The target is the EXLDI protein of Pseudarcicella hirudinis, or possibly one domain of it. The site is a largely helical surface where nonpolar side chains lie beside acidic ones, and the binder is an 87-residue minibinder with two helices.

Target sequence: MINVLKIDNAATIDLTQSIQFVPSQIEKGLGLAGYSIVRQVIDRIQNRGESTGGLKLDTYALERDGRYSAPYGRKRRALGLRTDLVNLTVTGDLVNDYKVLDNSYELVTVGFGENDTADIAEYQEAYYGDEIFDPSDIEIDEAINELEGYILTILP

Starting binder: SEEELKELKKEKEELKEDYKELSEARRKRRERRRRRRRRRRGDDDDDEEEDEEDEKQDKEDKALATYMKFMLMLLKVLIEYLEKQLQ

Computed backbone of the complex, before any changes:
Amino acid sequence: MINVLKIDNAATIDLTQSIQFVPSQIEKGLGLAGYSIVRQVIDRIQNRGESTGGLKLDTYALERDGRYSAPYGRKRRALGLRTDLVNLTVTGDLVNDYKVLDNSYELVTVGFGENDTADIAEYQEAYYGDEIFDPSDIEIDEAINELEGYILTILP
Amino acid sequence: SEEELKELKKEKEELKEDYKELSEARRKRRERRRRRRRRRRGDDDDDEEEDEEDEKQDKEDKALATYMKFMLMLLKVLIEYLEKQLQ
């Protein structure tokens, strides 16, 4: 899956036009929300080591001796991935490709730019049994709060 | 106008109630999944299929909840804007 999050303004265009926002202002606002999501998800993973649902990723790996099951290990090996540790390369190569993908006045999306990266992320989530790169409700709320703050600064 | 402001406030309250209902449904699904995981003795093909269905529904509901939250924010801003214009 390339897109992890989508905020769609298409159904709300009448509302944003009532305030007479310029399309570039809406585009910038949606972009700020997207970057807020990217920043928060990366921080949660890299600095707190948590899945979307709050699962401590290092604790779960220790309980499984840090190894993937044989079926998942075979899948990872076929993709050229490590099979001996669930690991911090989720924090490296994956997070480097986790970004704002589309940003226009109609929508913003966040996800992985490359299919190979998205496949690796999906396998990581299957190993942990929980979502990792989907933003949490708290992260979404904060991104929308940041967008609200921006919108309030551009009101006439 | 005063009529537009009244209509927007009504829409916001209706959407807020819809968001509450969706949020409660999402919470109950997560609670059911947690109970199911506690009762299991290991990986089971039937349990994997149920988990996949729940994950698909969770993603759809999260997308809808995100949209609702975005709409609630826009309604809030528009209402505040129109209130200032009327004062």

All structures and outcomes here are computed, not measured. Each candidate alters the template, the best binder so far.

The first candidate changes arginine 26 to leucine and methionine 73 to proline. Arg26 pairs with target Asp137, and Met73 lies against target Ile144, Leu147, Glu148 and Ile151. Predicted binding gets far worse. The salt bridge disappears, and Pro73 reaches only Ile144. Proline probably also distorts the second helix, though either substitution could contribute.

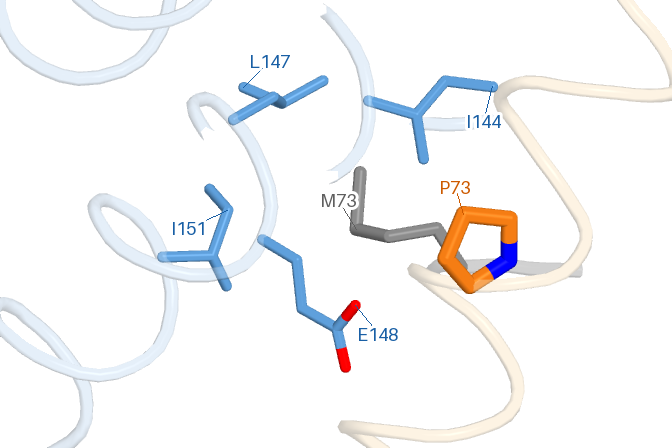
Methionine 73 to proline near target Ile144, Leu147, Glu148 and Ile151, with the old side chain gray, the new one orange and target residues blue. Only one of the repeated predictions is pictured each time, with dashes for its possible hydrogen bonds; a bond that most other predictions lack is treated as absent in the text.

Next come phenylalanine 70 to methionine and leucine 74 to alanine. Phe70 touches target Ile7, Asn9, Thr12, Leu30 and Leu147; Leu74 touches target Thr12, Leu15 and Thr16. When these enter the template, predicted binding improves, and both are carried forward. Met70 meets target Ile7, Asn9, Ile144 and Leu147, while Ala74 keeps only Thr12. A flexible side chain and a smaller neighbor may together let the helix settle better.

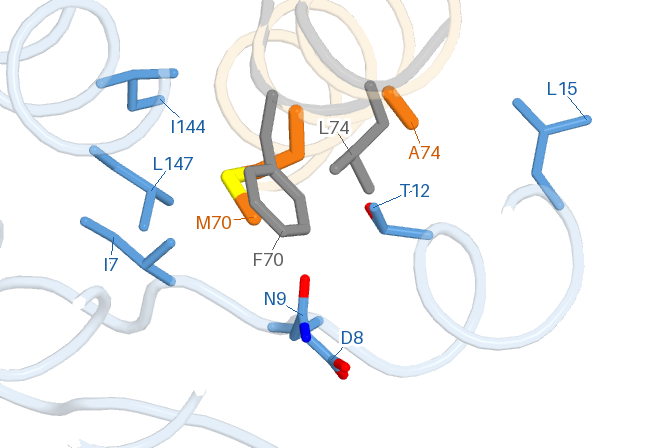
Phenylalanine 70 to methionine and leucine 74 to alanine, with target Ile7, Asn9, Thr12, Leu15, Ile144 and Leu147.

Arginine 37 to lysine is paired with glutamate 80 to aspartate. Arg37 rests on target Gly129, and Glu80 on target Leu152 and Leu155. The computed effect on binding is neutral, so the template stands. Lys37 keeps its contact, and the shorter Asp80 retains Leu152. Both preserve charge, which may explain the tolerance.

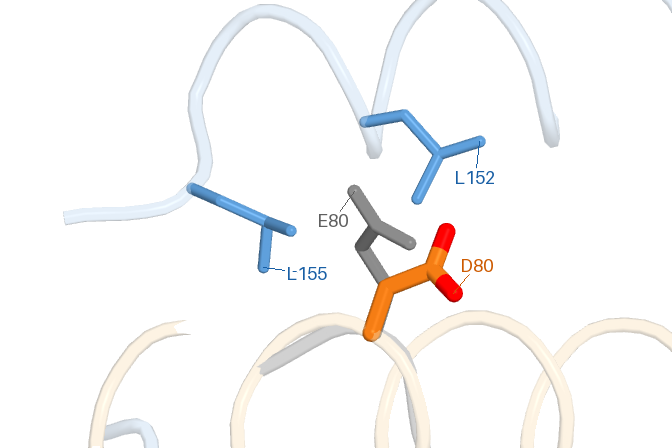
Glutamate 80 to aspartate, with target Leu152 and Leu155.

Another candidate takes arginine 38 to alanine and threonine 66 to isoleucine. Arg38 contacts target Leu55 and Tyr60, and Thr66 contacts target Ile7. As modeled, the pair leaves binding about the same and is not kept. Ala38 has no lasting contact, whereas Ile66 adds target Ile140. The loss and gain may cancel, or both may be minor.

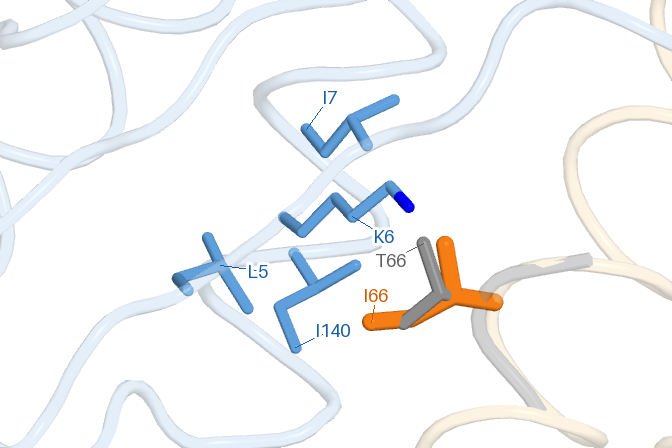
Threonine 66 to isoleucine, with target Leu5, Lys6, Ile7 and Ile140.

Arginine 34 to alanine and arginine 38 to glutamine alter the first helix where it meets target Asp130, Leu55 and Tyr60. Here predicted binding stays about where it was, as does the template. Neither new residue holds a steady contact. These arginines seem dispensable, perhaps helped by binder Arg30 forming a salt bridge with Asp130.

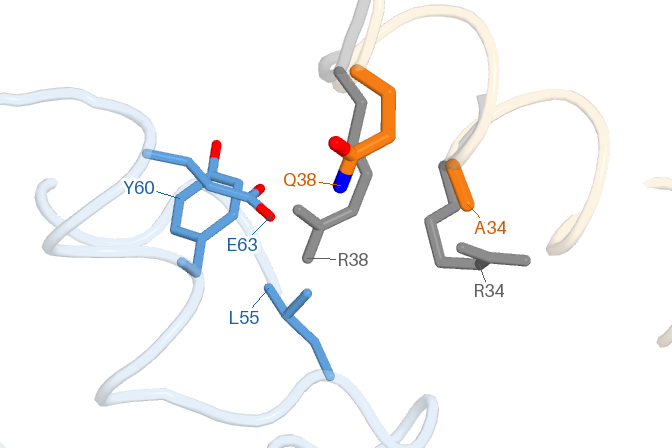
Arginine 38 to glutamine and arginine 34 to alanine, with the old binder laid onto the new pose near target Leu55, Tyr60 and Glu63.

Back on the second helix, the substitutions are lysine 69 to tryptophan and methionine 70 to alanine. Lys69 lies along target Asp141 and Ile144 and hydrogen-bonds to target Asn145; Met70 spans target Ile7, Asn9, Ile144 and Leu147. With both introduced, predicted binding is greatly weakened, and the pair is dropped. Trp69 reaches target Ile7, Ile140 and Ile144, but Ala70 only grazes target Thr12. Bulk at 69 apparently cannot replace the lost packing, and may itself interfere.

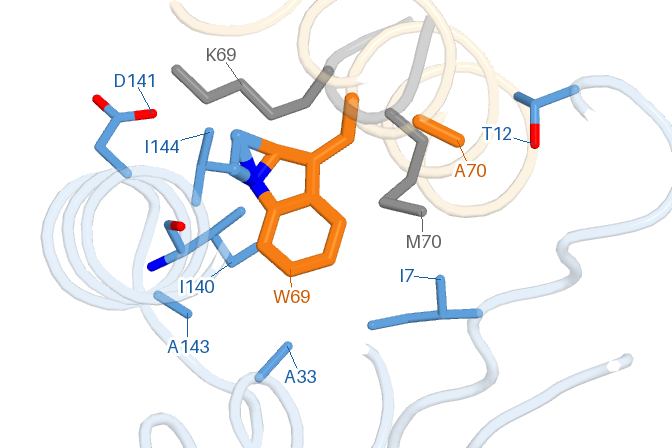
Lysine 69 to tryptophan and methionine 70 to alanine, with target Ile7, Thr12, Ile140, Asp141 and Ile144.

From the same starting contacts, a candidate changes lysine 69 to alanine and methionine 70 to valine. The predicted effect is neutral, leaving the template in place. Ala69 brushes target Asp141 and Ile144, and Val70 lightly touches residues including target Ile7 and Ile144. The lysine's hydrogen bond thus appears optional, and valine may supply just enough nonpolar surface.

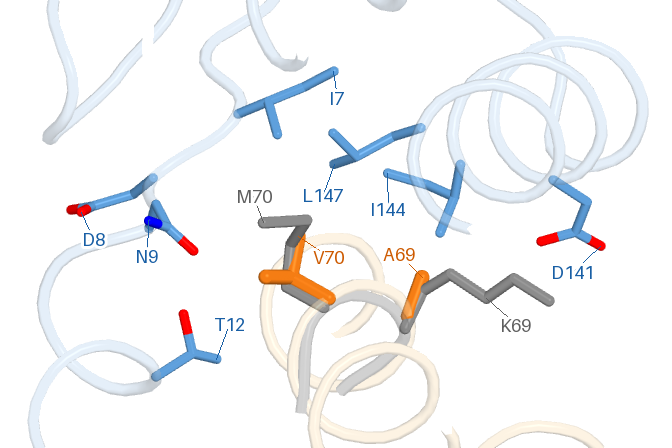
Methionine 70 to valine and lysine 69 to alanine, with target Ile7, Asn9, Asp141, Ile144 and Leu147.

Methionine 70 to lysine, at that same nonpolar patch, accompanies glutamate 80 to aspartate, beside target Leu152 and Leu155. In the model, binding is severely impaired, and neither is adopted. Lys70 trades its packing for a salt bridge with target Asp8, and Asp80 again keeps Leu152. Since Asp80 was tolerated earlier, lysine is the likely cause: an ion pair seems a poor substitute for hydrophobic contact here.

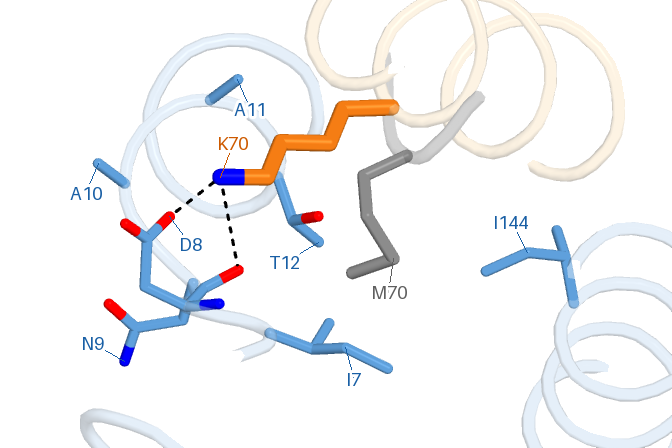
Methionine 70 to lysine, with target Ile7, Asp8, Asn9 and Ile144.

Next are lysine 76 to glutamate and glutamate 80 to alanine. Lys76 forms a salt bridge with target Glu148, and Glu80 lies on target Leu152 and Leu155. Predicted binding hardly moves, and the template is retained. Glu76 still rests against Glu148 despite their like charges, while Ala80 skims the leucines. The salt bridge seems to contribute little, perhaps because water screens it.

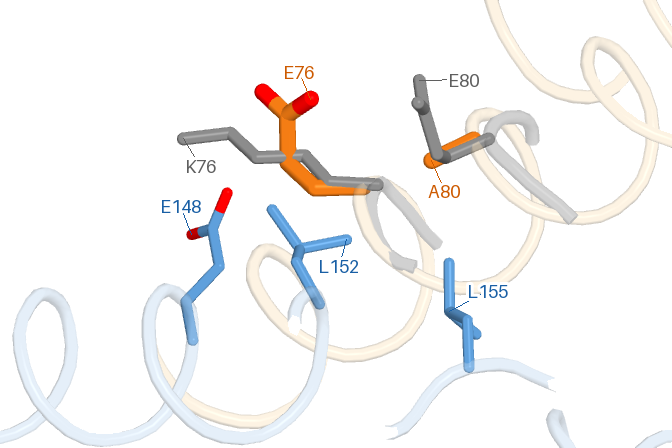
Glutamate 80 to alanine and lysine 76 to glutamate, with target Glu148, Leu152 and Leu155.

Lysine 69 to isoleucine and methionine 70 to asparagine replace two residues that flank target Ile144. When they are introduced, computed binding falls sharply, and they are discarded. Ile69 contacts target Ile140 and Ile144, while Asn70 gives up the packing for a hydrogen bond to the backbone of target Asp8. This again suggests that 70 should be nonpolar, although isoleucine may share the blame.

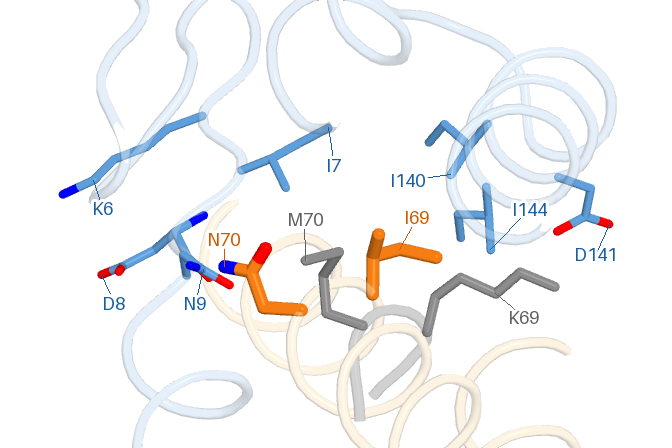
Methionine 70 to asparagine and lysine 69 to isoleucine, with target Ile7, Asp8, Ile140 and Ile144.

Arginine 34 to glutamine and arginine 37 to tyrosine alter residues touching target Asp130 and Gly129, respectively. Judged against the template, the predicted effect is neutral, so neither is kept. Gln34 hydrogen-bonds to Asp130; Tyr37 lies against target Arg64, Tyr128 and Gly129 and bonds to the backbone of target Tyr127. Extra contacts in this region evidently add little.

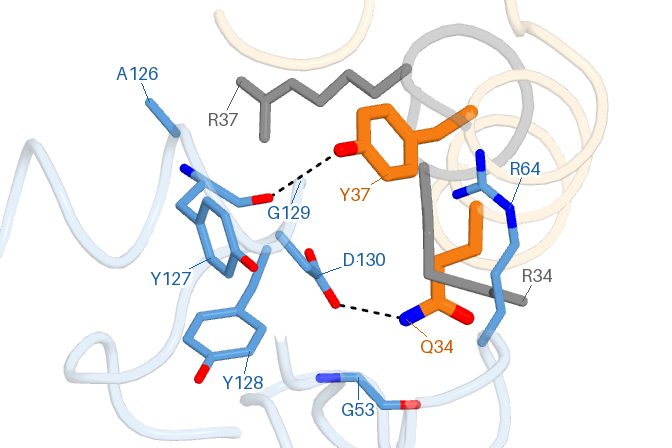
Arginine 37 to tyrosine and arginine 34 to glutamine, with target Arg64, Tyr127, Tyr128, Gly129 and Asp130.

Another candidate combines glutamate 31 to arginine with methionine 71 to glutamine. Glu31 has no stable partner on the target, and Met71 touches target Ala11. Modeled binding appears unaffected, and the template stands. Arg31 also finds no partner, and Gln71 keeps Ala11, suggesting that 71 is peripheral enough to accept a polar group.

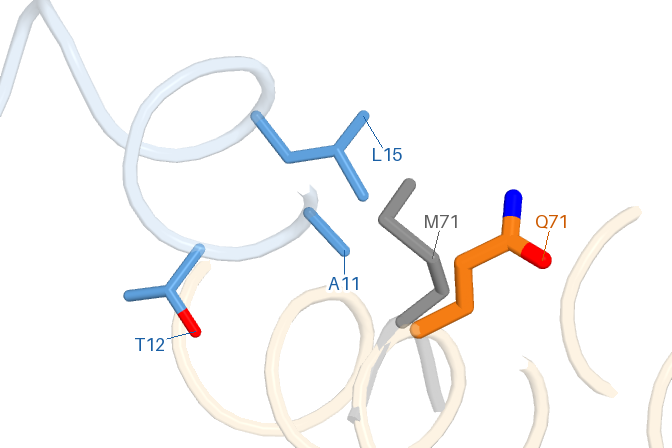
Methionine 71 to glutamine, with target Ala11, Thr12 and Leu15.

Alanine 74 to leucine restores an original residue, alongside tyrosine 81 to glutamine. Ala74 touches target Thr12, and Tyr81 covers target Ile19, Leu155 and Pro156. Predicted binding gets worse, and the pair is set aside. Leu74 adds target Leu15, but Gln81 only brushes the tyrosine's partners. Loss of the aromatic ring, crowding at 74, or both could be responsible.

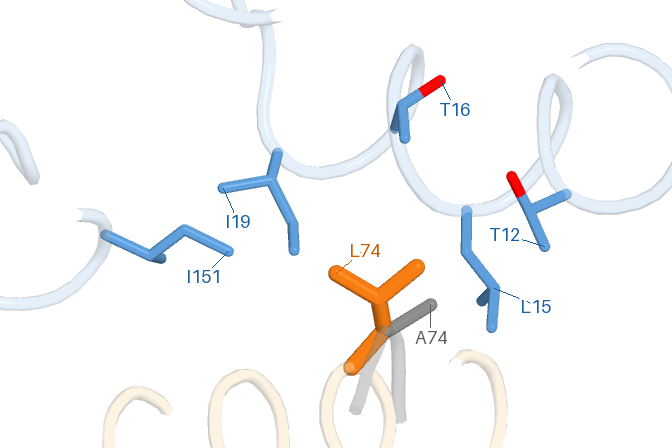
Alanine 74 to leucine, with target Thr12, Leu15, Thr16, Ile19 and Ile151.

Arginine 33 to histidine is tried with leucine 75 to tryptophan. Arg33 pairs with target Glu131, and Leu75 contacts target Leu15. With these in place, predicted binding is weakened, so the template remains. His33 loses the salt bridge, and Trp75 finds nothing beyond Leu15. The missing charge or the unproductive bulk may be the cost.

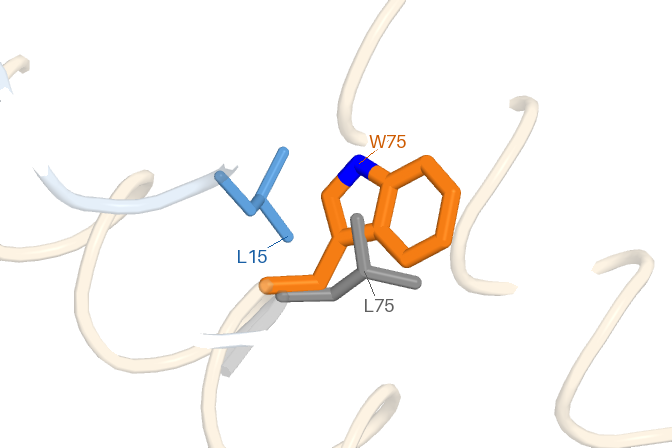
Leucine 75 to tryptophan, with target Leu15.

Methionine 71 to threonine comes with lysine 76 to arginine. Met71 touches target Ala11, and Lys76 pairs with target Glu148. The predicted effect is an improvement, and both are carried forward. Thr71 grazes target Ala11 and Leu15, while Arg76 keeps the salt bridge. These local contacts do not explain the gain. A small shift in pose might, since binder Ser23, Arg30 and Arg34 gain contacts with target Asp137, Glu131 and Leu55, respectively.

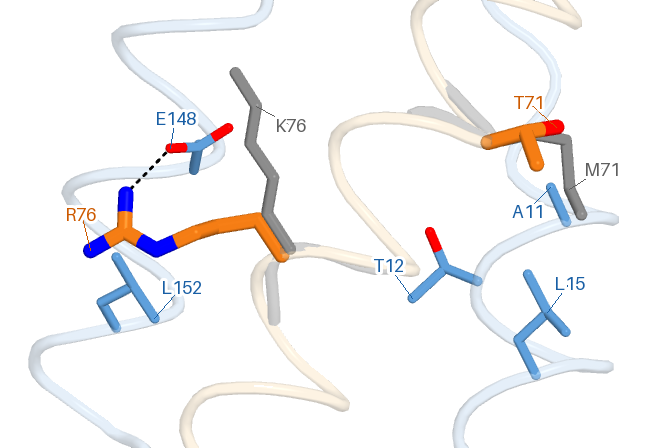
Lysine 76 to arginine and methionine 71 to threonine, with target Ala11, Leu15, Glu148 and Leu152.

This candidate is the best overall. Carrying Met70, Thr71, Ala74 and Arg76, it has a confidently modeled interface and is predicted to bind far better than the starting design.

Final binder: SEEELKELKKEKEELKEDYKELSEARRKRRERRRRRRRRRRGDDDDDEEEDEEDEKQDKEDKALATYMKMTLMALRVLIEYLEKQLQ

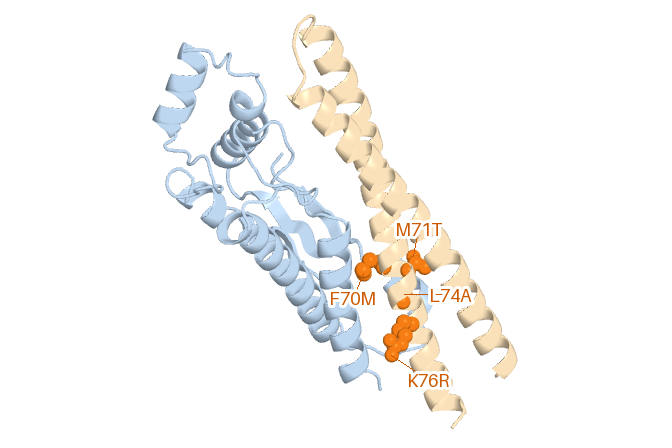
The final complex, with the target pale blue, the binder pale orange and side chains that differ from the start as orange spheres.

Against this target, the predictions favor nonpolar packing from the binder's second helix. Position 70 prefers methionine against target Ile7, Ile144 and Leu147, with valine tolerated. They also favor keeping Met73 against target Ile144, Leu147 and Ile151, a small residue at 74, Leu75 on target Leu15, and Tyr81 over target Ile19 and Leu155. On the first helix, Arg26 and Arg33 suit the target's acidic Asp137 and Glu131. Because substitutions came in pairs, these individual assignments remain inferences.

Binder positions 34, 37, 38, 71, 76 and 80 appear permissive, although Thr71 with Arg76 is the favored combination. The predictions argue against proline within the contact helix, a charged or polar residue at 70, alanine at 70 beside a bulky 69, and tryptophan at 75 combined with the loss of Arg33.